Student: The target is the plasmid replication protein RepL domain-containing protein from Pseudomonas.

Target sequence: MNIENRRYIKLPTSDKALEALCKVALTKHSAHTLLIKLCTAADKTETGLHVVYTDKAEIMKWMDCTSENVRRCMNVLIEQKLIAVEHNKAHGMMWIEVKFLNL

Starting nanobody: EVQLVESGGGLVQPGRSLTLSCAASGFTYNLGYMTWYRQAPGKQRELVAFILVETINYADSVKGRFTISRDNAKNSIYLQMNSLRPEDTALYYCAAFSPRGYGSGDFRYYWGQGTQVTVSS

A model of the two together, with the target as the first chain:
Amino acid sequence: MNIENRRYIKLPTSDKALEALCKVALTKHSAHTLLIKLCTAADKTETGLHVVYTDKAEIMKWMDCTSENVRRCMNVLIEQKLIAVEHNKAHGMMWIEVKFLNL
Amino acid sequence: EVQLVESGGGLVQPGRSLTLSCAASGFTYNLGYMTWYRQAPGKQRELVAFILVETINYADSVKGRFTISRDNAKNSIYLQMNSLRPEDTALYYCAAFSPRGYGSGDFRYYWGQGTQVTVSS
């Protein structure tokens, strides 16, 4: 999917969401960028959750960064409970729930 | 080619338990988002429970009685239904919201055909 020219994204504007954005940015700038990229890429389920199915190589391309930096960014977001990740053993793909979009 | 197949339905007395299974076949990867629905005669389809990654949620009418779980090795989800009531009588079916292929962002829904649960004296 071409995320650059397709649509707007709905970002939450609650006090919790704004606080989370600031905390991520103060923790690691590239993790803040990753969060926004994930929000742009997410598909919404009929139950209101937001999911991304991607691999590390695609995220490295989004971020123009190393595999280790992707891992560090992902860990910041997981630790702050803004995403959850399940790895698909067969292909290196990840299921990512973007919890931030429901704040 | 890709299929969701439910099983485990049947006729049971009120207060008893059943375990439903939903097996996904033809997929080359585990499914991250799966859902149980039910539909009683003459009523609209109702969400029962879903699981996405670590998030689990239930309809208010089944909280505390029903439990969803997942076995990624078998690419299956389960619905443990305890303390069954006549109002739980319905056709139960699972759904998956999944990309069409590896690396695709093109998500679509896949539906099973359902398994009947009847709770009656």

All structures and binding outcomes here are computed predictions, not laboratory measurements.

The first round mutates the binder with T28S/S98P. What happens?

Tutor: Thr28 makes a backbone hydrogen bond to target His91, and Ser98 only grazes target Trp95. Predicted affinity decreases, so the starting design remains the parent. The variant has no reliable pose to inspect. Proline may constrain CDR3, but either mutation could be responsible.

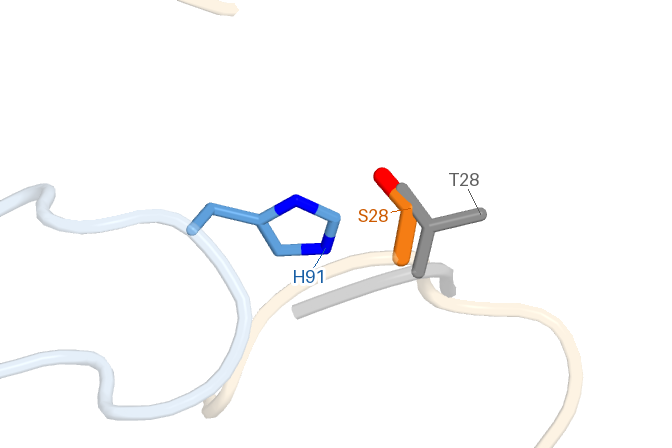
T28S beside target His91, with the old side chain gray, the new one orange and the target blue. Throughout, dashed lines are the polar contacts of just the one model drawn; only those that persist from model to model count as bonds in the text.

Student: What about N30V/T55R?

Tutor: Asn30 hydrogen-bonds to target Glu86, Asn88 and, through a backbone contact, Trp95. Thr55 rests on target Leu49 and hydrogen-bonds to its Glu97 and Lys99. The pair decreases predicted affinity and leaves the binder's placement uncertain. Valine cannot form side-chain hydrogen bonds, and arginine may repel target Lys99, so both are suspects.

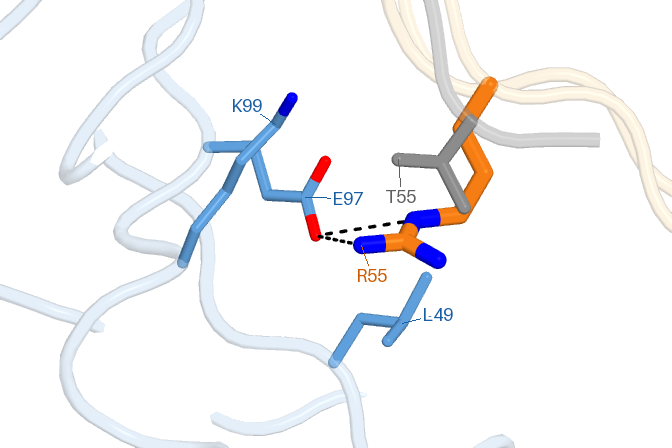
T55R with target Leu49, Glu97 and Lys99.

Student: How does G32N fare?

Tutor: Gly32, in CDR1, just brushes target Trp95. Predicted affinity decreases here too. No dependable pose emerges, so contacts cannot explain why.

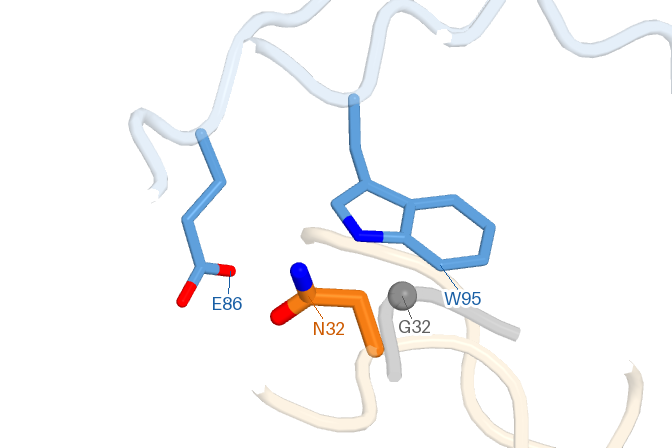
G32N near target Glu86 and Trp95.

Student: And T55V/Y109F?

Tutor: Thr55 bonds to target Glu97 and Lys99, while Tyr109 in CDR3 lies against target Glu46 and hydrogen-bonds to its backbone. Predicted affinity decreases sharply, and the pose is unresolved. Each mutation removes a hydroxyl while roughly keeping the shape, suggesting that at least one of those hydroxyls matters.

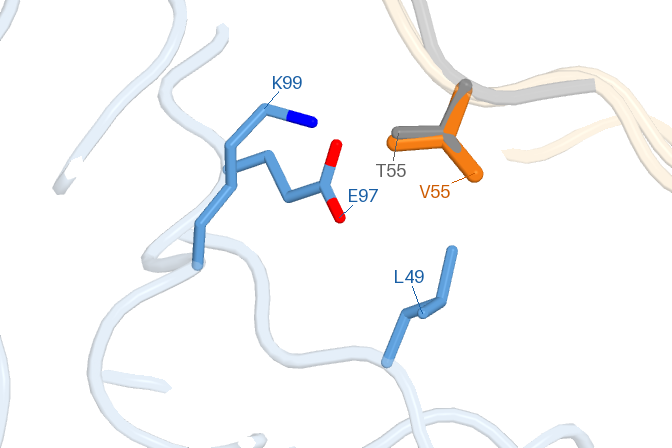
T55V laid onto the earlier design's pose, with target Leu49, Glu97 and Lys99.

Student: What does V53I do?

Tutor: Val53, in CDR2, sits against target Ala84, Val85, Glu86 and Trp95. Predicted affinity increases, making this the new parent. Isoleucine keeps those contacts and also reaches target Ile96 and Glu97. Its extra carbon probably fills the space over these strands better, although binder Glu54 stops packing against target Lys99, and binder Thr55 against target Leu49.

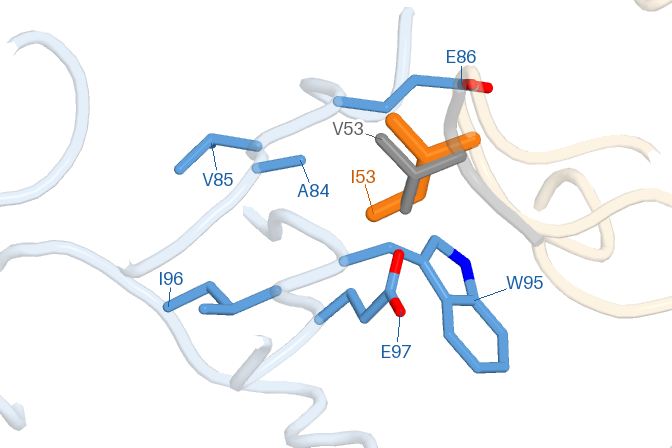
V53I among target Ala84, Val85, Glu86, Trp95, Ile96 and Glu97.

Student: With Ile53 in place, what comes of G32V/F107L?

Tutor: Gly32 hardly meets target Trp95, whereas Phe107 in CDR3 covers target Asp43, Val51, Tyr53 and Trp95. The result is an increase in predicted affinity, and both mutations carry forward. Val32 presses against target Glu86 and Trp95, while Leu107 makes no lasting contact. Binder Tyr29 and Asn30 gain contacts with that tryptophan, and binder Glu54 again packs against target Lys99. A snugger CDR1 may outweigh the lost ring, but neither mutation is tested alone.

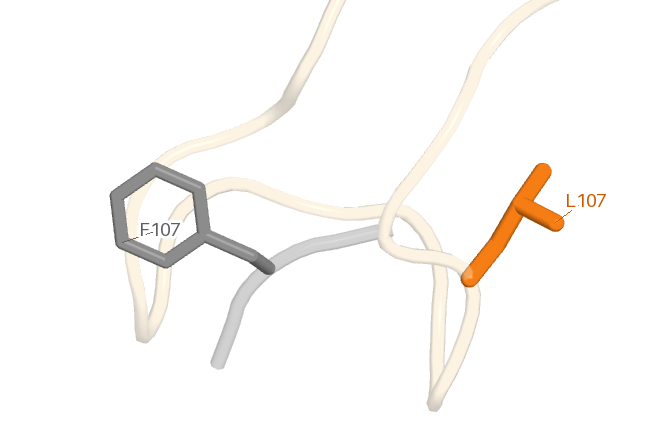
F107L with the old binder laid onto the new pose and no target residue near enough to draw.

Student: What happens with Y33E?

Tutor: Tyr33, in CDR1, leans on target Thr45 and hydrogen-bonds to target Thr47. Predicted affinity decreases greatly, so the parent stands. Glutamate packs against and hydrogen-bonds to both threonines, which does not explain the drop. Losses elsewhere may contribute: binder Asn30, Val32 and Ile53 give up contacts with target Trp95, Glu86 and Val85, respectively.

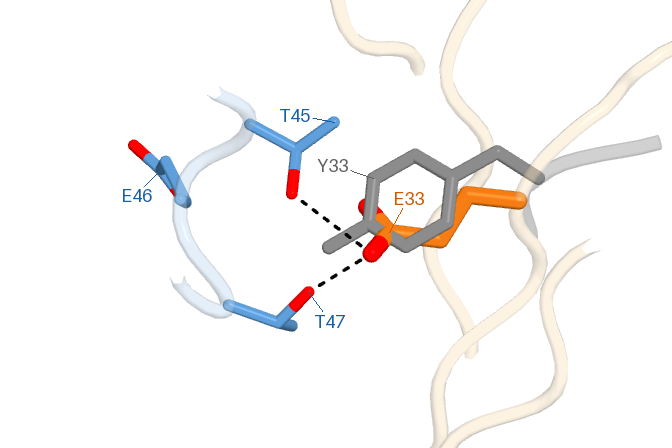
Y33E beside target Thr45, Glu46 and Thr47.

Student: And V32N?

Tutor: Val32 lies against target Glu86 and Trp95. Replacing it brings a large decrease in predicted affinity, with no trustworthy pose. In this parent, asparagine apparently cannot make up for valine's packing.

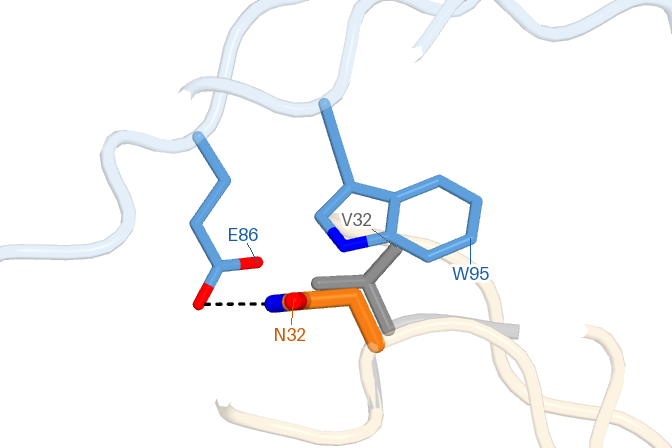
V32N with target Glu86 and Trp95.

Student: What about V32N/Y33E/S98T?

Tutor: Val32 touches target Glu86 and Trp95, Tyr33 touches target Thr45 and Thr47, and Ser98 has no stable partner on the target. Predicted affinity increases, and the triple mutant becomes the parent. Asn32 hydrogen-bonds to target Glu86 and rests on target Trp95, while Glu33 bonds to both threonines. Thr98 makes no consistent contact, and binder Asn72 loses its bond to target Glu86.

V32N and Y33E each fare far worse alone, so their effects depend on context. They may accommodate each other, or Thr98 may reshape the loops; the contacts do not settle which.

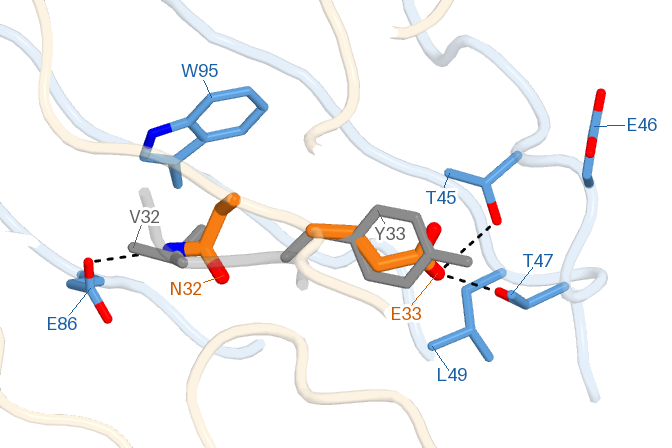
Y33E and V32N with target Thr45, Thr47, Glu86 and Trp95.

Student: How does that parent respond to N30G/E54D?

Tutor: Asn30 hydrogen-bonds to target Glu86, Asn88 and Trp95. Glu54 packs against target Ala84 and Lys99, forming a salt bridge with the lysine. Predicted affinity decreases. Gly30 only skims target Asn88 and Trp95, and Asp54 keeps the bridge but sits near the negative target Glu97. Lost hydrogen bonds and charge repulsion could both contribute.

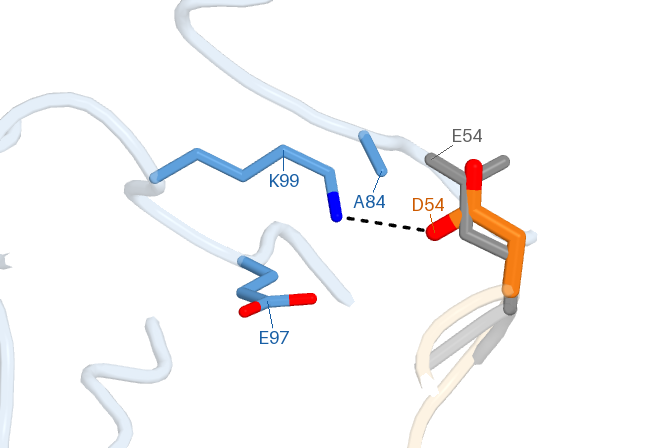
E54D with target Ala84, Glu97 and Lys99.

Student: What does F50I/I53P give?

Tutor: In CDR2, Phe50 covers target Thr47 and Leu49, and Ile53 spans the strands around target Val85 and Trp95. Predicted affinity decreases steeply, and the binder cannot be placed with confidence. Losing the aromatic ring may cost packing, while proline may distort the loop.

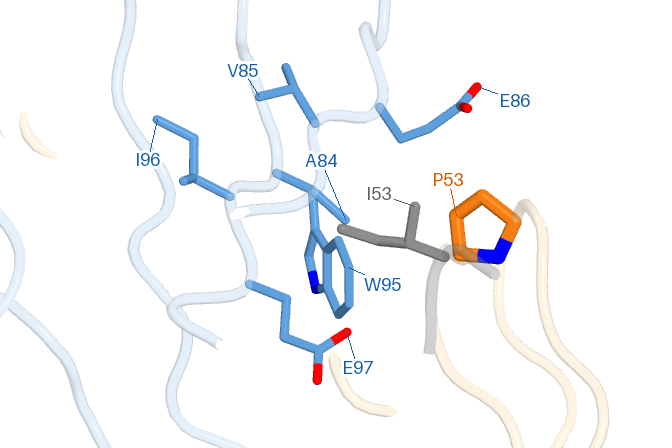
I53P among target Ala84, Val85, Glu86, Trp95, Ile96 and Glu97.

Student: And F50Y by itself?

Tutor: Phe50 has the same partners, target Thr47 and Leu49. Adding a hydroxyl strongly decreases predicted affinity. Tyrosine still touches both, so the contacts offer no explanation. One possibility is that the hydroxyl is buried without a hydrogen-bond partner.

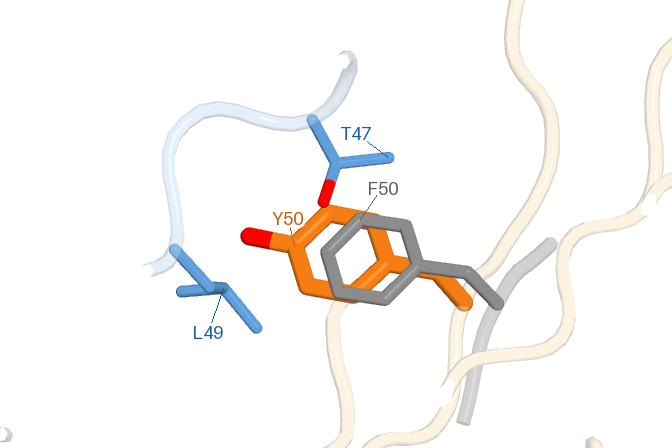
F50Y against target Thr47 and Leu49.

Student: What is the effect of N32P?

Tutor: Asn32 bonds to target Glu86 and lies on target Trp95. There is a large decrease in predicted affinity. Proline keeps the tryptophan contact but cannot donate a hydrogen bond. Binder Glu33 also loses target Thr45, and binder Phe97 loses target Asp43. Since valine serves an earlier parent without that bond, proline's backbone constraint may be the greater problem.

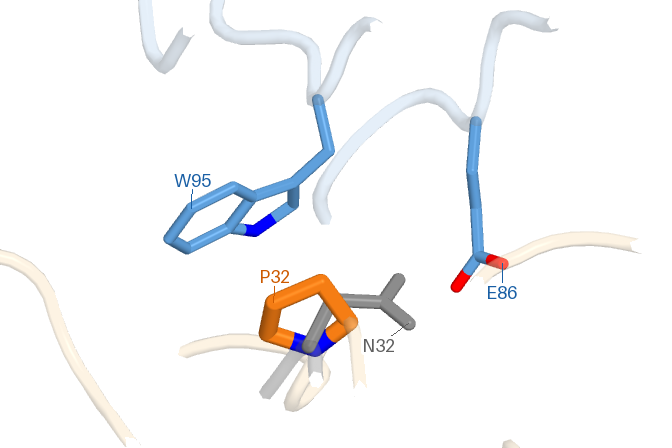
N32P beside target Glu86 and Trp95.

Student: How about E33Q/E54Y/R108H?

Tutor: Glu33 bonds to target Thr45 and Thr47, Glu54 forms a salt bridge with target Lys99, and Arg108 in CDR3 forms one with target Asp43. Predicted affinity decreases substantially. Gln33 and His108 have no persistent contacts, and Tyr54 merely grazes target Ala84 and Val85. Binder Arg100 also loses its bridge to target Asp43. Lost charge pairing is a plausible cause, though no single mutation can be blamed.

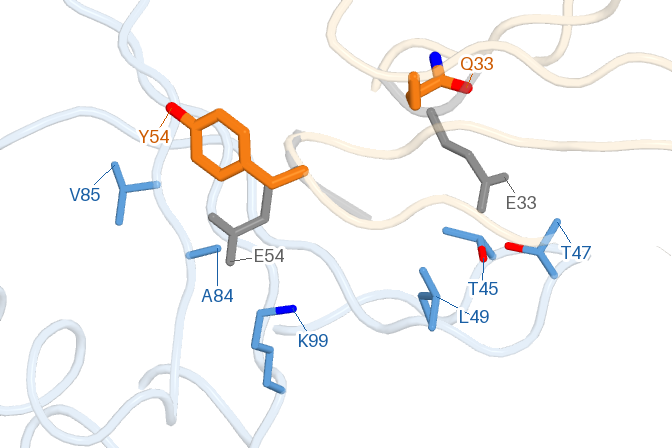
E33Q and E54Y with target Thr45, Thr47, Ala84, Val85 and Lys99.

Student: What happens with L31S/N32S?

Tutor: Leu31 lightly touches target Trp95, while Asn32 packs there and bonds to target Glu86. This round decreases predicted affinity. Ser31 now hydrogen-bonds to that glutamate and packs against both target residues, while Ser32 keeps only the tryptophan contact. Perhaps the relocated bond is a poorer substitute, but the contacts give no clear reason.

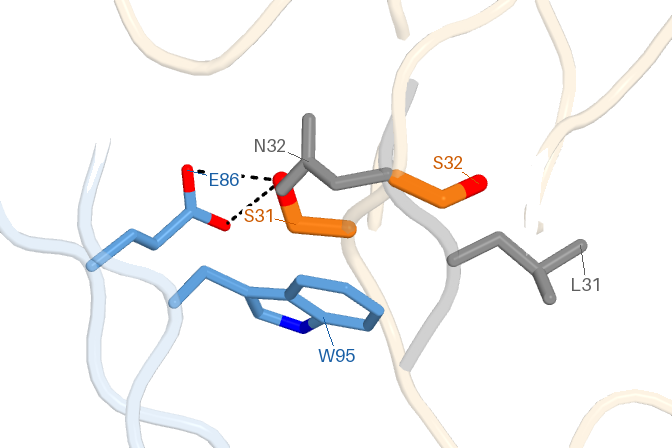
L31S and N32S near target Glu86 and Trp95.

Student: And Y29L?

Tutor: Tyr29, in CDR1, rests against target Tyr53 and Trp95. Predicted affinity decreases by a wide margin. Leu29 finds no steady contact, binder Asn30 loses its backbone bond to target Trp95, and binder Asn32 loses both its partners. Binder Leu31 engages target Asn88 and Trp95 instead. The tyrosine ring probably helps hold the whole loop in position.

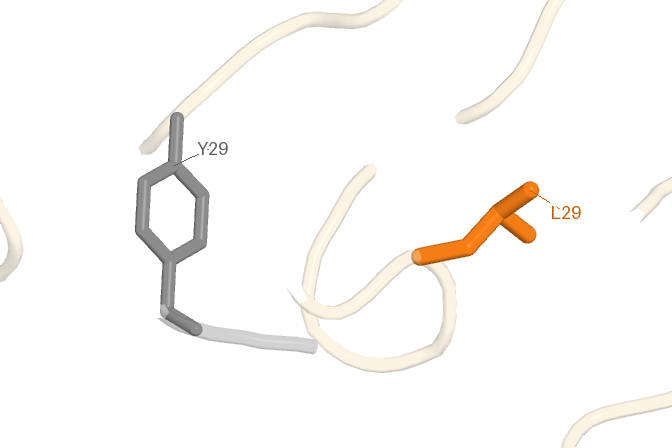
Y29L with the old binder laid onto the new pose and no target residue within drawing range.

Student: Which design is best overall?

Tutor: The one from round nine, carrying G32N/Y33E/V53I/S98T/F107L relative to the start. Its predicted affinity is far higher than the starting design's, and its modelled interface is moderately confident.

Final sequence: EVQLVESGGGLVQPGRSLTLSCAASGFTYNLNEMTWYRQAPGKQRELVAFILIETINYADSVKGRFTISRDNAKNSIYLQMNSLRPEDTALYYCAAFTPRGYGSGDLRYYWGQGTQVTVSS

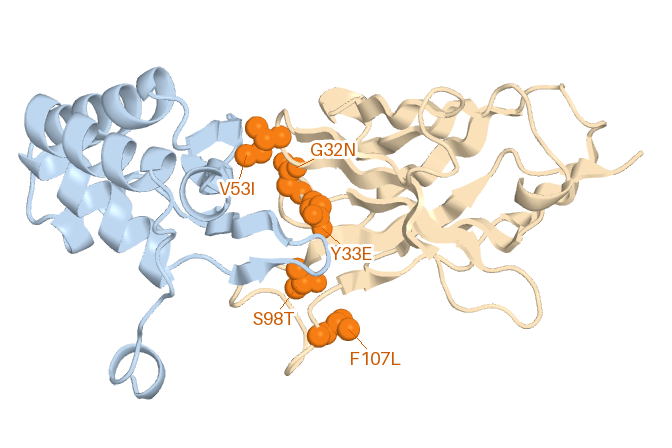
The whole final complex, with the target pale blue, the binder pale orange and side chains that differ from the start as orange spheres.

Student: What does this target want from a binder?

Tutor: The predictions favor hydrophobic cover over the target's strands, especially its Leu49, Val51, Tyr53 and Trp95. The binder supplies this with an aromatic Tyr29, phenylalanine rather than tyrosine at 50, and isoleucine rather than valine at 53. Its Leu52, Phe97 and Pro99 also pack there, but are untested.

Around that patch, they favor matched polar groups: binder Asn30 and Asn32 for target Glu86, binder Glu33 for target Thr45 and Thr47, and the hydroxyls of binder Thr55 and Tyr109 for target Glu97 and Glu46, respectively. Binder Glu54 pairs with target Lys99, and binder Arg100 and Arg108 with target Asp43. Much of this evidence comes from combined mutations.

In the binder, the predictions argue against proline at 32, leucine at 29 and stripping away those hydrogen bonds or salt bridges. They favor Asn32 and Glu33 only as a set with Thr98, so avoid introducing either alone.